Side-chain swaps in an antibody against the CSL4 homolog

Our target was exosome complex component CSL4 homolog (exos-1) from Caenorhabditis elegans.

Target sequence: MLAETLVAPGDKVLDAIGEYRMGKGLYEANRRIFASVAGFVNVYGFRDKSDNLVQVIEVRRSEDQLDNELLPFHGAIVTAKVMAVGLRFAKCDIISIGDKVYKKRFSALLPKKKLRPLEPELSEPFKNFVRPNDYILAKVCEDAEIKDKFVLSIAEDELGVVLCRGRFGEPMQKVDWNTVVSTRTGKTEPRKMAKVPQKCTLPTQSVA

Starting antibody Fv, with heavy and light chains each numbered sequentially: VH: EVQLVQSGAEVKKPGESLKISCKASGYSFTSYWIGWVRQMPGKGLEWMGIIYPGDSDTNYAGKFKDQVTISADKSISTAYLQWSSLKASDTAMYYCARFYDDDYGYFDLWGQGTLVTVSS VL: DIQMTQSPSSLSASVGDRVTITCRASQSISSYLNWYQQKPGKAPKLLIYAASSLQSGVPSRFSGSGSGTDFTFTISSLQPEDIATYYCQQSYSTPYTFGQGTKVEIK

Modelled complex:
Amino acid sequence: MLAETLVAPGDKVLDAIGEYRMGKGLYEANRRIFASVAGFVNVYGFRDKSDNLVQVIEVRRSEDQLDNELLPFHGAIVTAKVMAVGLRFAKCDIISIGDKVYKKRFSALLPKKKLRPLEPELSEPFKNFVRPNDYILAKVCEDAEIKDKFVLSIAEDELGVVLCRGRFGEPMQKVDWNTVVSTRTGKTEPRKMAKVPQKCTLPTQSVA
Amino acid sequence: EVQLVQSGAEVKKPGESLKISCKASGYSFTSYWIGWVRQMPGKGLEWMGIIYPGDSDTNYAGKFKDQVTISADKSISTAYLQWSSLKASDTAMYYCARFYDDDYGYFDLWGQGTLVTVSS
Amino acid sequence: DIQMTQSPSSLSASVGDRVTITCRASQSISSYLNWYQQKPGKAPKLLIYAASSLQSGVPSRFSGSGSGTDFTFTISSLQPEDIATYYCQQSYSTPYTFGQGTKVEIK
């Protein structure tokens, strides 16, 4: 199962494409993004020729969910769902490596210390970074204190939240690396968003 | 002996500030979370929030965020619950408790409670 | 926030009776559930953690079971000293909410 966001053809997926690359199963109309097929919304990452982590958003049909036999391995970039947020760890399920979706979910922990590199304000609440039901782009790593479970990190700027919902189940849109906004209410929420380093690709298509 | 000893009962008026304390002894204060639990008269237990004295990491339940301040002074092994301006609705028993957090978390040691009464 | 609902709100039973209290979570919490006892005028005391693990020093007449959303706490043979209010608490996701409590009395 890729994601819980089920869409039908013509459903609005995003108010703007933002920093995503548009994948299969989507089309743009009036600067909004809609599903072209019935299926599940998915976001995954891969590294391009310049070693930039590119975020791709797509709609996948159930029949496109092929098994991946490769276990999550140290250094892999995975898509994971945040299931619960505790005091020092978020509980996550690993869903996929890149565009290859697992049939089975692998349990993982996201330690608070893996939310940012060398964080000077350790008192920030976990919910400023991730919340239950968020989808994150994360790196599989090791932790000396955690045994027999996969450990995730979103400390790198390119890692973090890629999909999340607001209090009414609506999709949230990235404002900046620390903030999302509700497509329904216009209110903001803090998150640690996955950054896309795209400063040199502006083709001058501005919205006036 | 391993224990949490809370400060004594308080009678206050609305608008006054208050800081109640929870002193730990008999164990490594900086190695366990200390949580605060409210019990309004005749009501159940409410999880208010928690602090890790080792690094002052805090977590608040939403209804109590910005209503109280949880802090700790590790030099004297003491945790605090503080109001800047009390309301009559703050009348309650307040417990501190040590939270053991190792995959499964629970409150394994409780203070005796501090009764706070706020009335004009 | 995860809602914890206990049933019943109160009960009366005779010494020696089997007493059963249930706790339902608004979403799956796996086995991250604790049971506490609070005697009148006293601080709460941990009885059971991880749904079924008995805390050290707690009499064996107390037990817990369940996982997911439905949990059960049992006193196999009620004793006079078991008069108290019993609370469940989830420790799956913050805030670590309590149930509303179940008051147990002797007939």

Every structure and every verdict on binding here came from prediction, not measurement.

1. The mutant combining heavy G35N, N59E and D103S was predicted to be strongly affinity-lowering. In the starting design, our baseline, heavy Asn59 rested against target Leu87, heavy Asp103 grazed target Lys149, and heavy Gly35 had no lasting contact. The mutant could not be placed reliably, so no single swap could be blamed.

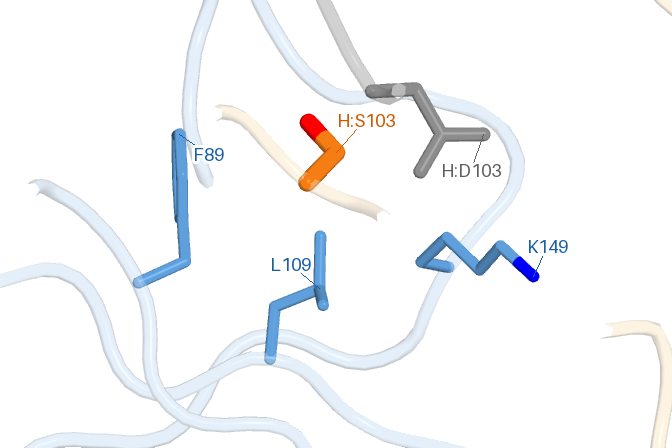
Heavy D103S, old side chain in gray and new in orange, with target Phe89, Leu109 and Lys149 in blue. These views use one predicted model apiece and draw its polar contacts as dashes; the description keeps to bonds found in a majority of the models.

2. With heavy S31Y, D102N and D103Y plus light S91E and S93D, predicted recognition of the target improved over the baseline. The pose shifted, and light Glu91 formed a salt bridge with target Lys91. Heavy Tyr103 lay against target Lys91, Ser107 and Leu109, hydrogen-bonding to target Asp93 and, through its own backbone, to that lysine. Heavy Asn102 made only glancing contacts and heavy Tyr31 no steady ones, while light Asp93 gave up the serine's hold on target Ala84 and Val85. Surrounding the lysine with an acid and an aromatic ring plausibly outweighed the losses, though no swap was isolated. All five went forward.

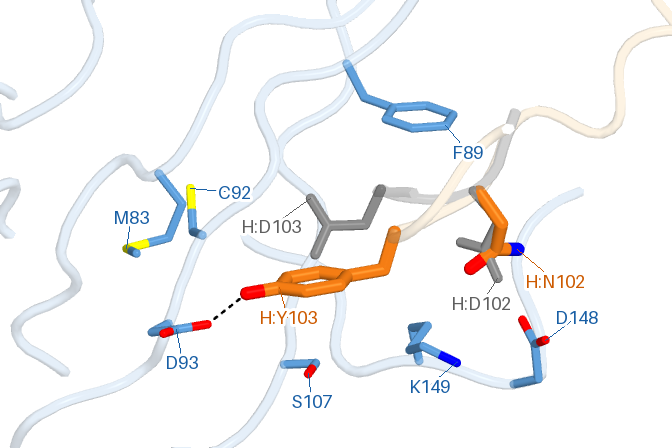
Heavy D103Y and D102N, with the old binder laid onto the new pose, near target Phe89, Asp93, Ser107 and Asp148.

3. With light E91S and D93E swapped in, the antibody ended up a far weaker predicted binder. No trustworthy pose emerged. Light Asp93 had made no steady contact, so removing light Glu91, the charge partner of target Lys91, seemed the likelier cause.

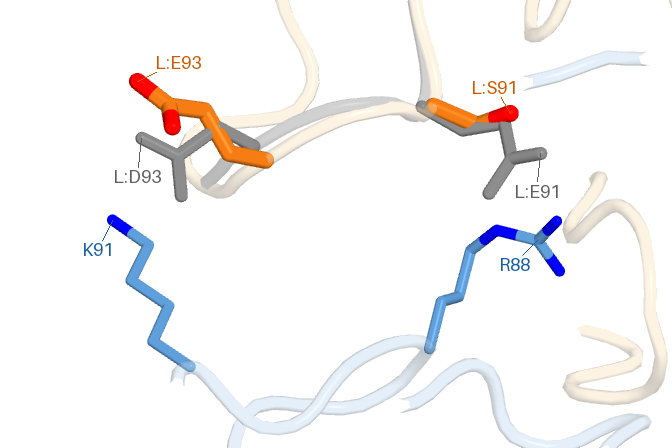
Light E91S and D93E, with the old binder overlaid on the new pose, beside target Arg88 and Lys91.

4. The mutant carrying heavy Y31S and light Y92W was computed to be sharply affinity-lowering. Light Tyr92 had sat against target Ala84 and Pro132, whereas tryptophan met target Phe89, Leu109 and Ile146 in a different pose. Heavy position 31 had no steady contact either way, so the larger ring may have fitted the original site poorly.

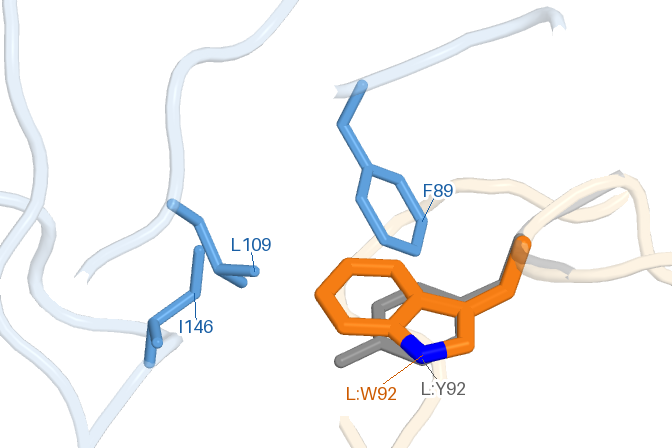
Light Y92W, with the old binder overlaid on the new pose, beside target Phe89, Leu109 and Ile146.

5. In the light T94L mutant, predicted recognition was far poorer than in the baseline. The threonine had only brushed target Leu87, and the mutant had no dependable pose. Perhaps this part of the third light loop needed a small or polar residue, but so slight a contact did not explain the drop.

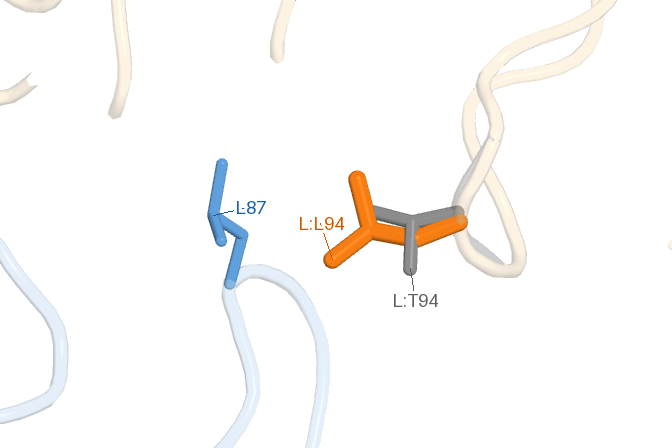
Light T94L, with the old binder overlaid on the new pose, beside target Leu87.

6. Swapping in heavy D101E and light S28D gave a stronger predicted binder. Heavy Asp101, in the third heavy loop, had leaned on target Phe89. Glutamate kept that contact, added target Leu87, and hydrogen-bonded to the backbone of target Leu87 and Arg88. Its extra methylene probably supplied the reach, while light position 28 stayed out of contact. Both swaps entered the baseline.

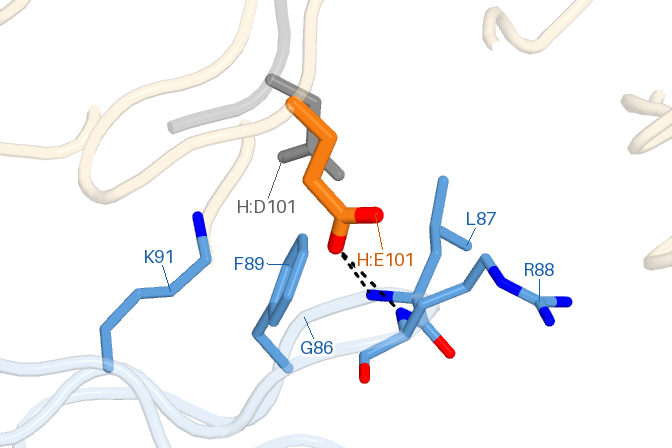
Heavy D101E with target Leu87, Arg88 and Phe89.

7. The pairing of heavy L109Y and light Y32F was modelled as affinity-lowering. Light Phe32 touched target Met83, Ala84 and Lys91 just as tyrosine had, and heavy position 109 engaged the target in neither form. The missing hydroxyl may have mattered, but the contacts left the loss unexplained.

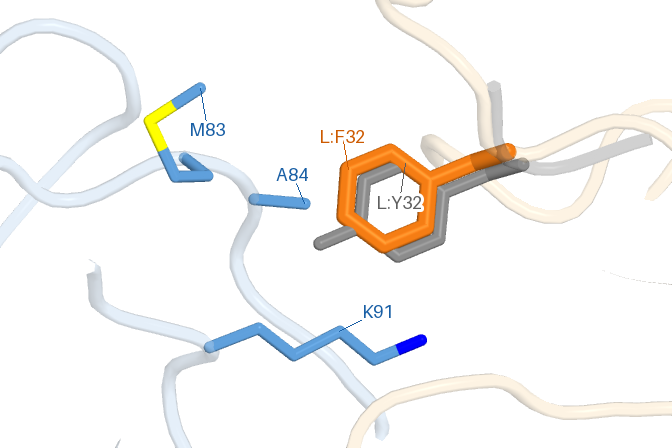
Light Y32F with target Met83, Ala84 and Lys91.

8. In the heavy N102Y mutant, computed recognition fell far below the baseline. The backbone of heavy Asn102 had hydrogen-bonded to target Lys91, and with tyrosine the antibody's placement became uncertain. A bulky ring might have disturbed the loop around that lysine.

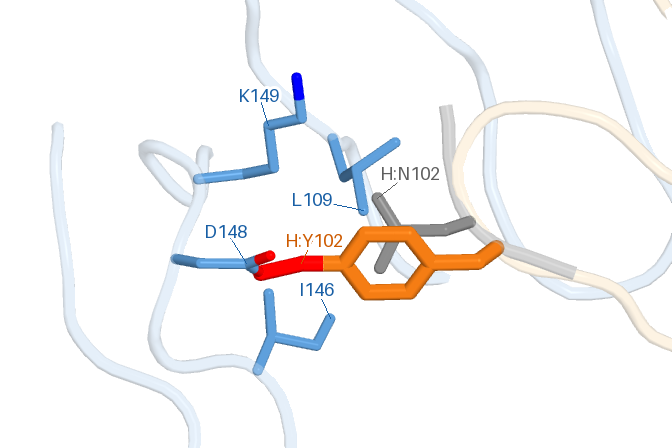
Heavy N102Y with target Leu109, Ile146, Asp148 and Lys149.

9. With heavy G105S and light D93E swapped in, the antibody ended up a stronger predicted binder. Heavy Gly105 had scarcely reached target Lys91, whereas serine hydrogen-bonded to it. Heavy Asn59 and light Thr94 also settled against target Leu87, although heavy Asp57 lost a salt bridge to target Arg88. Light Glu93 made no steady contact, making serine the likelier contributor. Both swaps were kept.

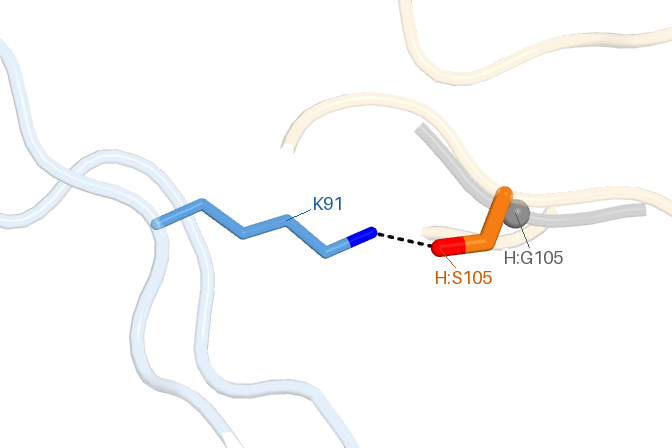
Heavy G105S with target Lys91.

10. Mutant light Y96V was predicted to be affinity-lowering. The tyrosine had pressed against target Leu87; valine lost that contact, as did heavy Asn59. New hydrogen bonds from heavy Tyr100 and Glu101 apparently could not make up for uncovering the hydrophobic leucine.

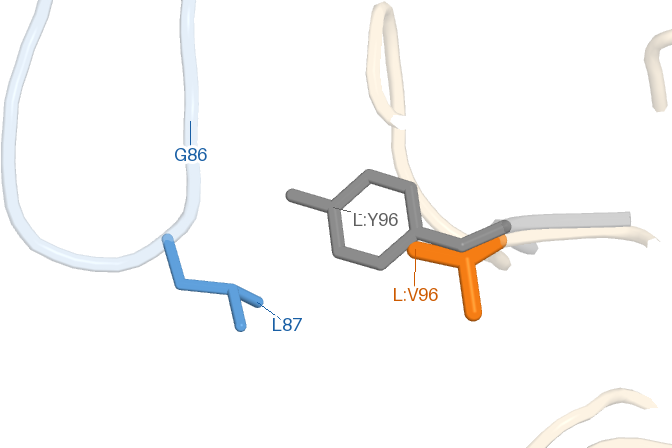
Light Y96V with target Gly86 and Leu87.

11. In the mutant with heavy Y31S, E101D and L109Y, predicted recognition was slightly poorer than in the baseline. Heavy Asp101 retained target Phe89 but lost the bonds to the backbone of target Leu87 and Arg88, again suggesting that length mattered. Heavy Ser31 lost a faint touch on target Glu145, and heavy Tyr109 made no contact. A regained salt bridge between heavy Asp57 and target Arg88 may have softened the cost.

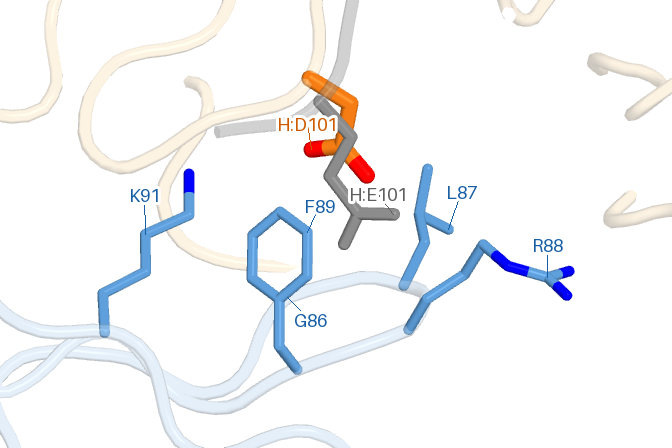
Heavy E101D with target Leu87, Arg88 and Phe89.

12. Swapping in heavy Y31S, Y104F and L109Y left a slightly weaker predicted binder. Either ring at heavy position 104 merely skimmed target Lys91. The faint contact with target Glu145 disappeared again, and heavy Asn102 lost its hydrogen bond to target Asp148. The small decline could not be assigned to one swap.

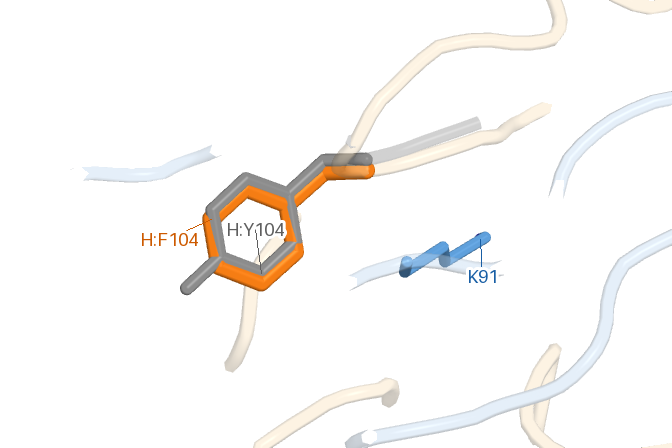
Heavy Y104F with target Lys91.

13. The mutant with heavy Y31S, S105N and L109Y was computed to be affinity-lowering. Heavy Asn105 still hydrogen-bonded to target Lys91, but that lysine lost its salt bridge with light Glu91 and traded the backbone of heavy Tyr103 for that of heavy Asn102. The previous two mutants shared the other swaps and slipped only slightly, so the larger asparagine probably added to the cost by rearranging this network.

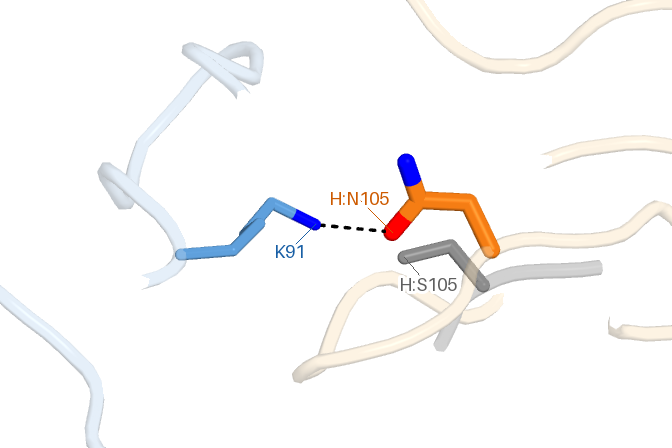
Heavy S105N with target Lys91.

14. With heavy I50A and light Y32H, predicted recognition was far poorer than in the baseline. Heavy Ala50 no longer reached target Leu87, and light Thr94 let go of it too. Light His32 kept target Ala84 but lost target Met83 and Lys91. Smaller side chains likely loosened the packing at both sites, though their separate shares were unknown.

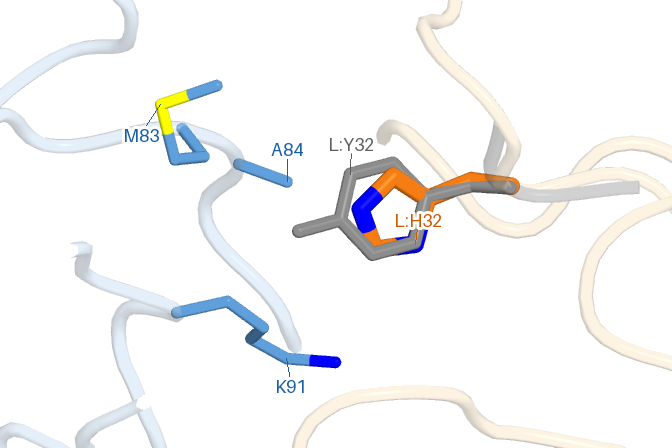
Light Y32H with target Met83, Ala84 and Lys91.

The best design was therefore mutant 9, with a confidently modelled interface and far better predicted binding than the start. It carried heavy S31Y, D101E, D102N, D103Y and G105S, and light S28D, S91E and S93E.

Final sequence: VH: EVQLVQSGAEVKKPGESLKISCKASGYSFTYYWIGWVRQMPGKGLEWMGIIYPGDSDTNYAGKFKDQVTISADKSISTAYLQWSSLKASDTAMYYCARFYENYYSYFDLWGQGTLVTVSS VL: DIQMTQSPSSLSASVGDRVTITCRASQDISSYLNWYQQKPGKAPKLLIYAASSLQSGVPSRFSGSGSGTDFTFTISSLQPEDIATYYCQQEYETPYTFGQGTKVEIK

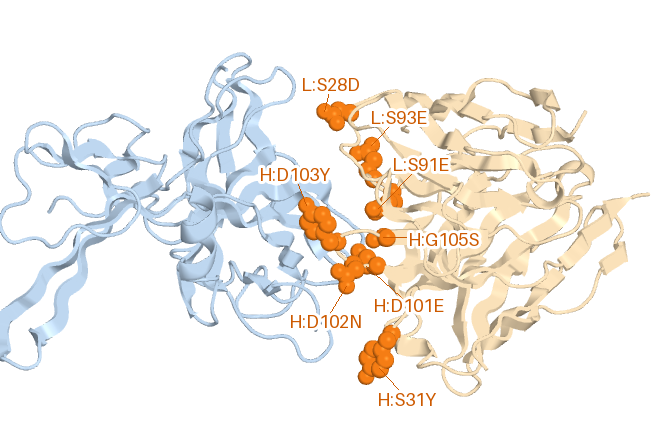
The final complex, with the target in pale blue, the binder in pale orange, and side chains changed from the start as orange spheres.

So what did this target want? The predictions favored two anchors. Target Leu87 was enclosed by large hydrophobic side chains, heavy Trp33, Ile50 and Phe99 and light Tyr96, with heavy Glu101 long enough to bond to the backbone there. Target Lys91 was met by an acid at light 91, a small hydroxyl at heavy 105, and tyrosines at heavy 103 and light 32. Alongside these, heavy Tyr52 and Asp55 held target Arg88, although neither was varied.

The predictions favored keeping that salt bridge and the bulk around both anchors. They disfavored leucine at light 94 and tyrosine at heavy 102 and, less certainly because other swaps came along, tryptophan at light 92 and asparagine at heavy 105.